The target is a short-chain alcohol dehydrogenase like protein from Pseudomonadota.

Target sequence: MKLNNGFAKTPCVPLGIRVNAVCPHEINTPMIRSGFERRGLDPDKAVQELNKSVPLGRIAEPEDIADVIAFLASDEARYIAGETVEVTGAKPVSG

Starting binder sequence: QSSSSGYYVEIKFKSGKTVTIRRDSRKPSKKELRELLREIRREVVENLENGETLLYLPVVLFEAD

Predicted starting complex, target first:
């Protein structure tokens, strides 16, 4: 029995509408850094540790995610529909 | 009232917040598309920096017939 409530992919909506999802992992934001500080951690050092866990060598910046979303909205992605794009720097998603 | 034809992008964050970016152009020029993509980037960056998160975010593009 599967108990994952991850959900069935949203079907492509008709009539020229493309729907895709973006699933990032850690993003370097003031929120994540404040969370480290509230835990008594040095945010610069904690981010460096997160970077080590990412095969591309760093966690994402908000701009990395924004660029993917803009690409998915562009005509260059006109044949991409109904997809979930993981934007993780090749970091494995763990459940 | 602006023309409703053209295209739009809808970005939904995990909190339920939705950003909708619309353009009235029925056949956008390359320049207009560049401006749209720049606005998308700006909105995403600002919302992520303000504490929004993404879960399963539909990116919706509607082309006018």
């Amino acid at each position: 029995m599967k108990l994952n409530n991850g959900f069935a992919k949203t079907p492509c909506v008709p009539l020229g509408i493309r729907v895709n999802a973006v699933c990032p992992h850690e993003i370097n934001t003031p929120m994540i850094r404040s969370g480290f500080e509230r835990r008594g951690l040095d945010p610069d050092k904690a981010v460096q540790e997160l970077n080590k866990s990412v095969p591309l060598g760093r966690i994402a910046e908000p701009e990395d995610i924004a660029d993917v979303i803009a690409f998915l909205a562009s005509d260059e992605a006109r044949y991409i529909a109904g997809e979930t794009v993981e934007v993780t720097g090749a970091k494995p998603v763990s459940g | 009232q602006s023309s409703s034809s053209g295209y739009y992008v809808e970005i939904k964050f995990k909190s339920g917040k939705t950003v909708t970016i619309r353009r009235d152009s029925r056949k956008p020029s390359k320049k207009e598309l560049r401006e749209l993509l720049r606005e998308i980037r700006r909105e995403v960056v600002e919302n992520l920096e303000n504490g929004e998160t993404l879960l399963y975010l539909p990116v919706v593009l509607f082309e006018a017939d």

All structures and binding effects here are model predictions, not experimental findings.

Following Y8I/V44L/P58L, predicted affinity falls sharply relative to the starting binder, our first reference. In the reference, binder V44 sits on the helix against target A66 and I69, P58 on the third strand grazes target N20 and A21, and Y8 on the first strand makes no lasting contact. The mutant cannot be placed reliably on the target. Leucine may crowd the helix contact, but this design cannot separate the three mutations.

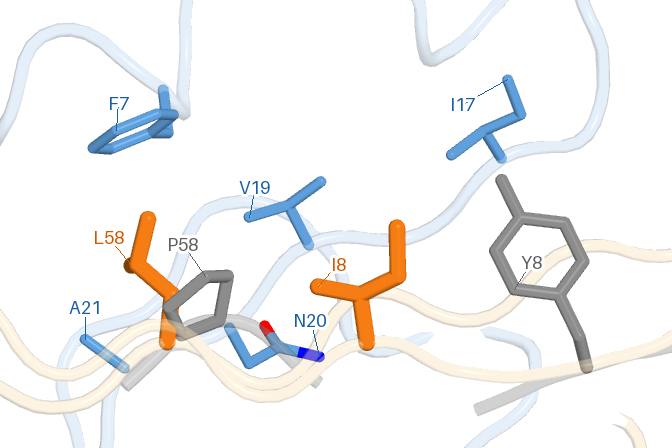
Binder P58L and Y8I near target F7, I17, V19, N20 and A21, with old side chains gray, new ones orange and target residues blue. These views use one predicted model apiece and draw its polar contacts as dashes; the text counts only contacts that most of the models share.

As for L54G, the binder is predicted to bind more tightly. This loop leucine rests on target P24, whereas glycine has no steady partner. Losing a contact does not itself explain the gain; perhaps the loop settles more easily without a bulky side chain. This design becomes the reference.

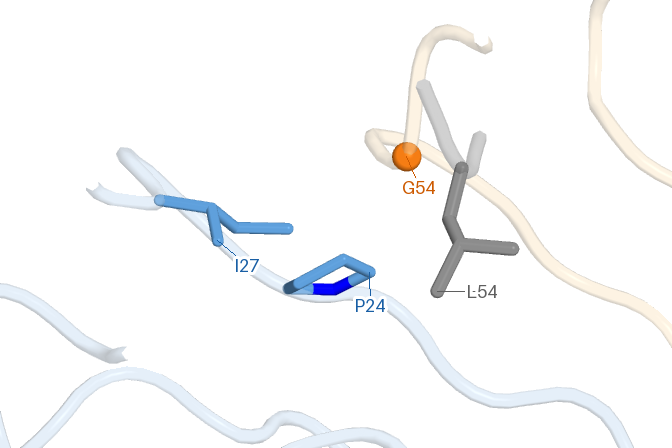
Binder L54G near target P24 and I27, with the old binder overlaid on the new pose.

With L48I/L57V/P58E in place, the modelled binder engages the target better than the reference does. Binder I48 keeps the helix's contacts with target I27, P62 and I65, and V57 on the third strand still meets target I69. Binder E58 brushes target F7, V19 and N20, where proline brushed only N20. Removing proline may let the strand take a more regular shape, though no mutation can be credited alone. All three carry forward.

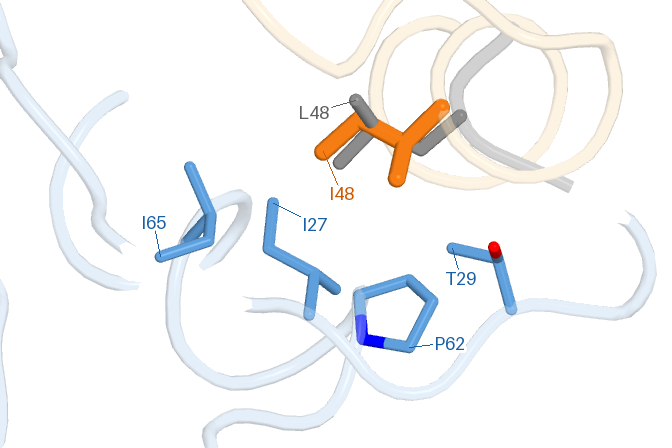
Binder L48I among target I27, T29, P62 and I65.

Computed affinity drops steeply after R41L/L55N/F62L. In the reference, the helix's R41 lies across target A66 and A70 and forms a salt bridge with target D67. On the binder's third strand, L55 grazes target V22, C23 and P24, and F62 rests on target I17. No dependable complex emerges for the mutant. Leucine cannot make the salt bridge, which is a plausible cause, but the strand mutations may also contribute.

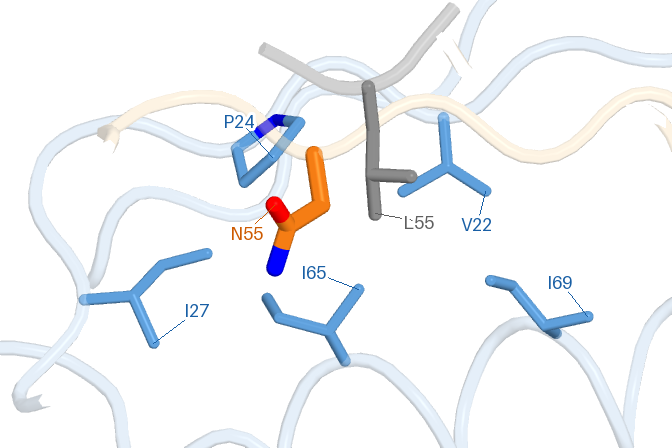
Binder L55N, overlaid on the earlier pose, near target V22, P24, I27, I65 and I69.

For V44L alone, the prediction is much looser binding. Valine touches both target A66 and I69, while leucine keeps only I69, and the binder shifts. New contacts appear, including a salt bridge from binder R34 to target E76, but binder I40 and R41 both leave target A70, and R41 also leaves target A66. The longer side chain seems to push the helix out of its seat, which could also account for the first design's result.

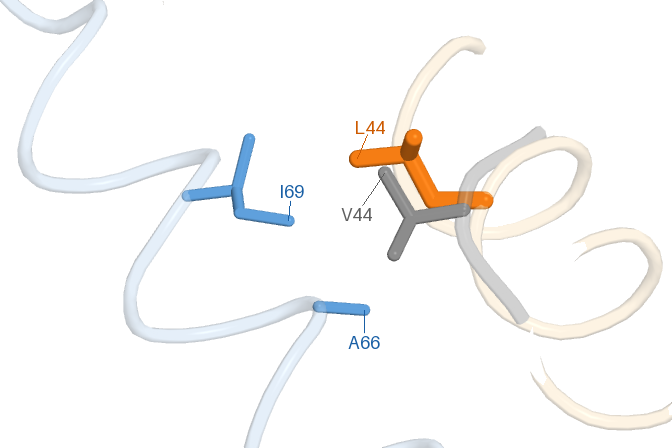
Binder V44L beside target A66 and I69.

With Y7R in place, the target is predicted to be engaged about as well as by the reference. The first-strand tyrosine has no steady partner, and arginine forms a salt bridge with target D75. Charge pairs near a surface often gain little because water solvates the separate charges well, which may apply here. The reference is unchanged.

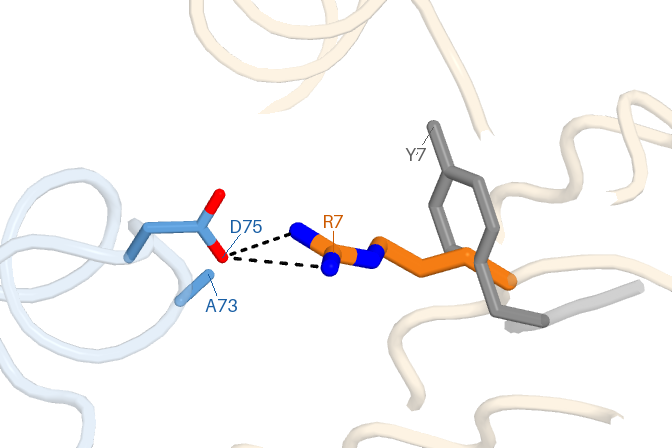
Binder Y7R near target A73 and D75.

Predicted affinity is roughly maintained following Y56D. This third-strand position trades tyrosine's contact with target F7 for aspartate's contact with target C23. The aromatic pairing therefore appears dispensable, or the new contact makes up for it. The mutation is not kept.

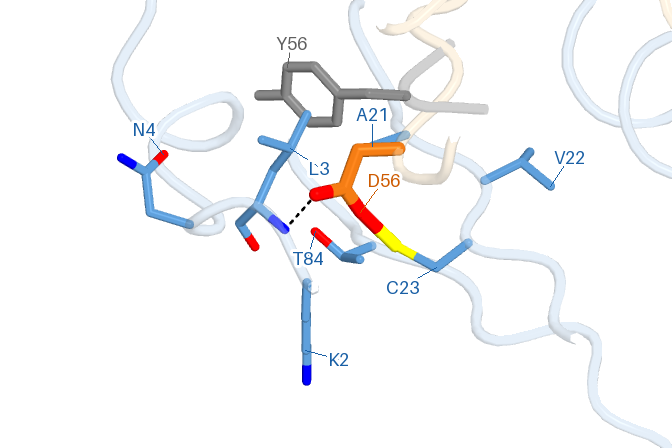
Binder Y56D with nearby target residues, including A21, V22 and C23.

As for R41A, the binder is expected to bind far more loosely. Alanine removes both the charged tip that pairs with target D67 and the long stem that lies on target A66 and A70, and the binder no longer finds a convincing placement. This single mutation shows that the arginine matters in the model, though it does not separate charge from packing.

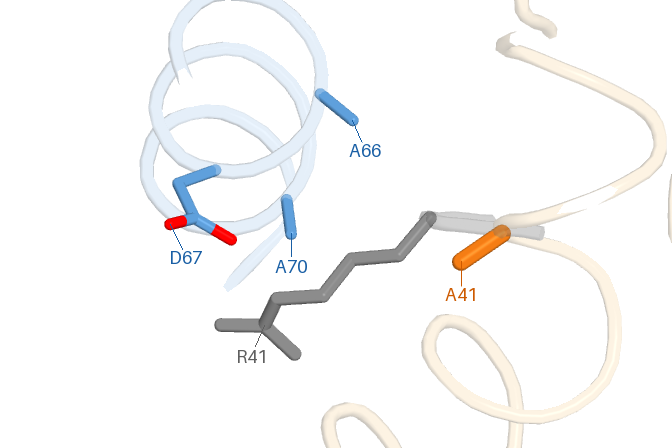
Binder R41A, overlaid on the earlier pose, beside target A66, D67 and A70.

Carrying L37I/I40V/V60R, the modelled binder engages the target about as well as the reference. On the helix, I37 retains leucine's contacts with target A70, A73 and S74, while the shorter V40 only skims target I69 and A70. Binder position 60, on the third strand, makes glancing contact either way. Nearby packing rearranges, with binder R41 trading target A70 for target E63, and binder I11 leaving target I69. The set seems tolerated but is not adopted.

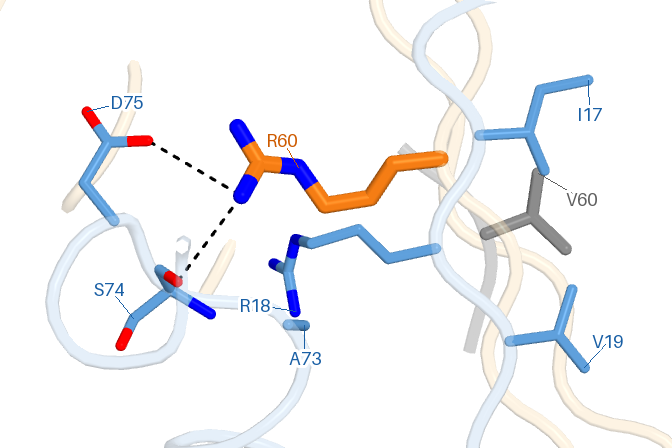
Binder V60R near target I17, R18, V19, A73, S74 and D75.

Following Y7R/G54P/V59T, predicted affinity increases. Binder R7 again pairs with target D75, and P54 settles against target V22 and I69, where glycine had no steady contact. The third strand also slides by two residues along its target partner. The backbone hydrogen bond to target N20 passes from binder position 59 to V57, while binder L55 bonds to the backbone of target V22. Binder T59 now bonds to the backbone of target R18 and rests on target A73.

Since Y7R alone changes little, the loop packing and new strand pairing are plausible sources of the gain, although neither G54P nor V59T is isolated. This design becomes the reference.

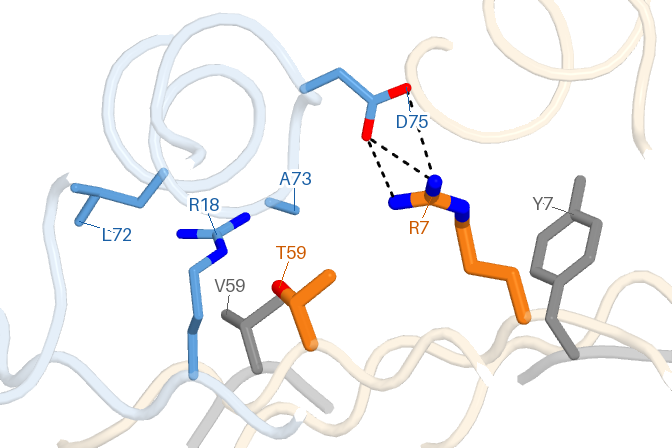
Binder V59T and Y7R near target R18, L72, A73 and D75, with the old binder overlaid on the new pose.

For E49I/P54F/T59W, computed binding is much looser. Binder I49 keeps the helix's contacts with target P30 and P62 and removes a negative charge near target E63. Binder F54 rests on target P24 instead of V22 and I69, while W59 keeps threonine's contacts and adds packing on target R18. Elsewhere, binder Y56 leaves target V19 and binder E58 leaves target I17. Large rings at both ends of the paired strand may disturb its fit, but the blame cannot be divided.

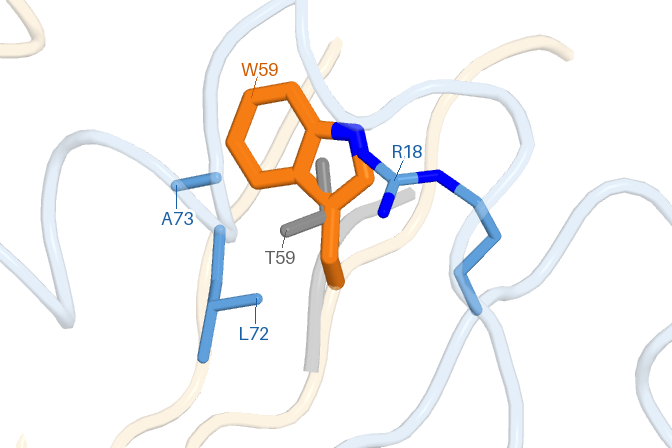
Binder T59W beside target R18, L72 and A73.

With Q1P/K14R/R22Y in place, predicted engagement is about equal to the reference's. Binder positions 1, at the chain's tip, and 22, on the second strand, have no lasting target contact before or after. The loop's new R14 merely grazes target C23 and P24. These mutations probably lie too far toward the periphery to matter, and none is kept.

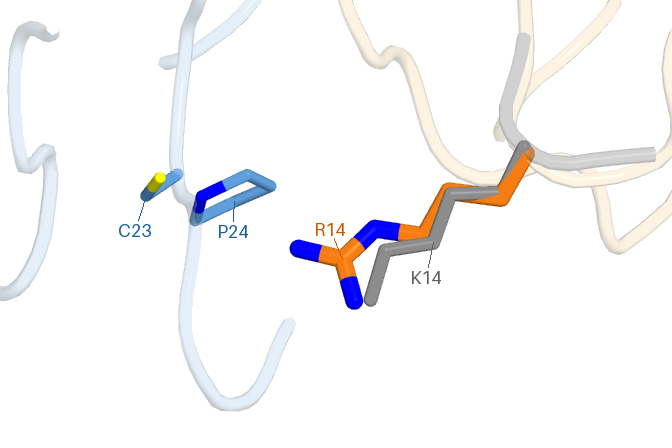
Binder K14R near target C23 and P24.

Modelled affinity decreases after P54N/T59Y/L61I. Binder N54 gives up proline's packing on target V22 and I69. Binder Y59 hydrogen bonds to target R18, N20 and the L72 backbone, but lacks threonine's backbone pairing with R18. Binder I61 moves onto target A73, where leucine only brushed target L15 and G16. The binder shifts, and target V22 now pairs with binder V57 instead of L55. The added bonds apparently do not repay the disrupted loop and strand.

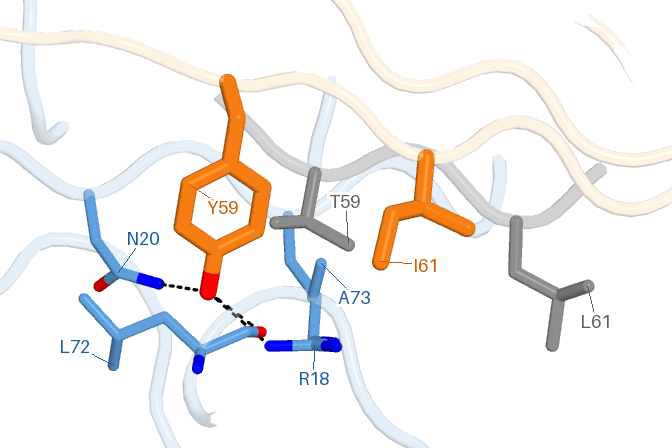
Binder T59Y and L61I near target R18, N20, L72 and A73, with the old binder overlaid on the new pose.

As for R41N/Y56H/L61Q, the binder is predicted to hold the target far more loosely. Binder N41 lacks the salt bridge and sits on target P62 and E63. Binder H56 loses tyrosine's packing on target F7, V19 and A21, and position 61 remains marginal. The whole binder moves, taking L37 off target A70 and S74, and V44 off target I69. Given the R41A result, losing the arginine is the leading suspect.

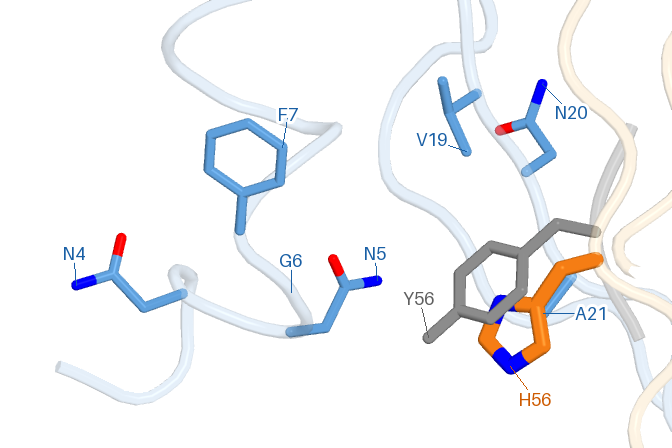
Binder Y56H with nearby target residues, including F7, V19, N20 and A21.

With L33M/E49L/Y56S, the binder is expected to engage the target about as well as the reference. On the helix, M33 skims target D75 just as leucine does, and L49 keeps target P62 while shedding both the P30 contact and the like charge near target E63. Binder S56 replaces tyrosine's packing with light touches, and binder I11 gains target I69. Effects may cancel, but the ring at binder position 56 again looks optional. The reference stands.

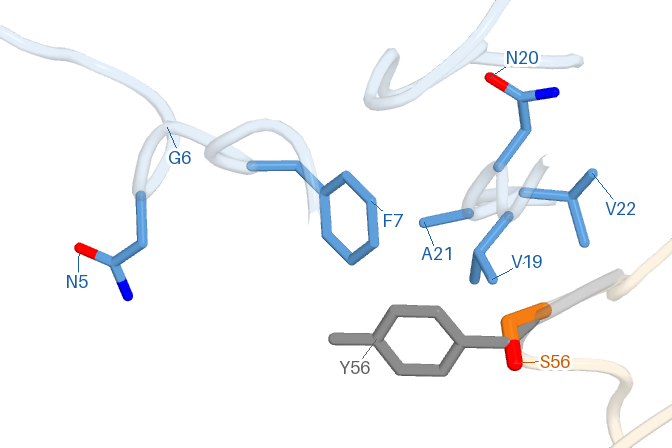
Binder Y56S with nearby target residues, including F7, V19, A21 and V22.

Following T59Q, predicted affinity decreases. Glutamine preserves the backbone bond to target R18 and the packing on target A73, and adds hydrogen bonds to R18 and the A73 backbone. The contacts do not explain the loss. One possibility is that immobilizing a longer polar side chain and stripping its water costs more than the bonds return.

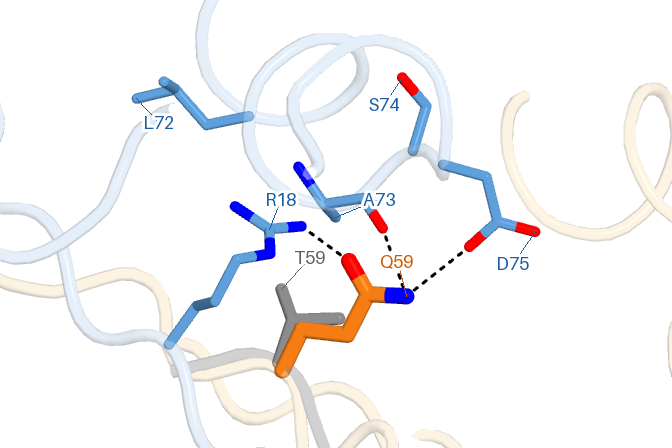
Binder T59Q near target R18, L72, A73, S74 and D75.

The best design overall is the reference established by Y7R/G54P/V59T. It differs from the start by Y7R/L48I/L54P/L57V/P58E/V59T and is predicted to bind far better, with a confidently modelled interface.

Final binder sequence: QSSSSGRYVEIKFKSGKTVTIRRDSRKPSKKELRELLREIRREVVENIENGETPLYVETVLFEAD

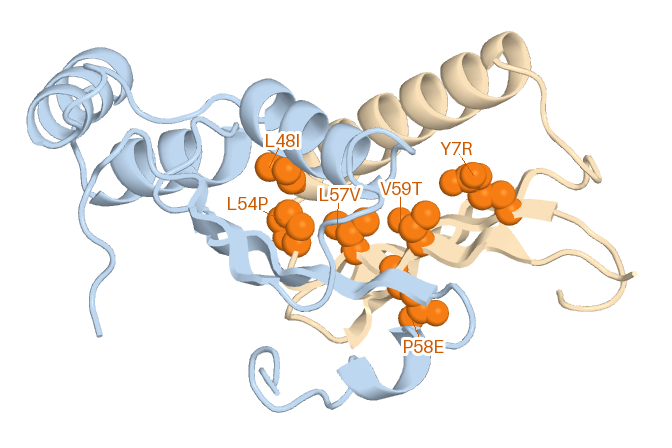
The final complex, with the target pale blue, the binder pale orange and side chains that differ from the start shown as orange spheres.

The predictions favor a binder that lays its helix on the target's helical surface from P62 to A73 and pairs a strand with target R18 to V22. On the binder helix, the clearest preferences are arginine at 41, which reaches target D67 while covering A66 and A70, and a compact valine at 44, against target A66 and I69. Aliphatic residues at binder positions 37, 40, 45 and 48 complete this face.

Along the strand, the favored arrangement joins the backbones of binder 55, 57 and 59 to target V22, N20 and R18. It comes with proline at binder 54, against target V22 and I69, and a small threonine at binder 59, against target A73. Binder position 56 seems permissive, and the salt bridge from binder R7 adds little alone.

The predictions argue against replacing binder R41, enlarging V44, or putting a longer side chain at 59, even one that adds hydrogen bonds. Less directly, they also disfavor bulk at binder position 54.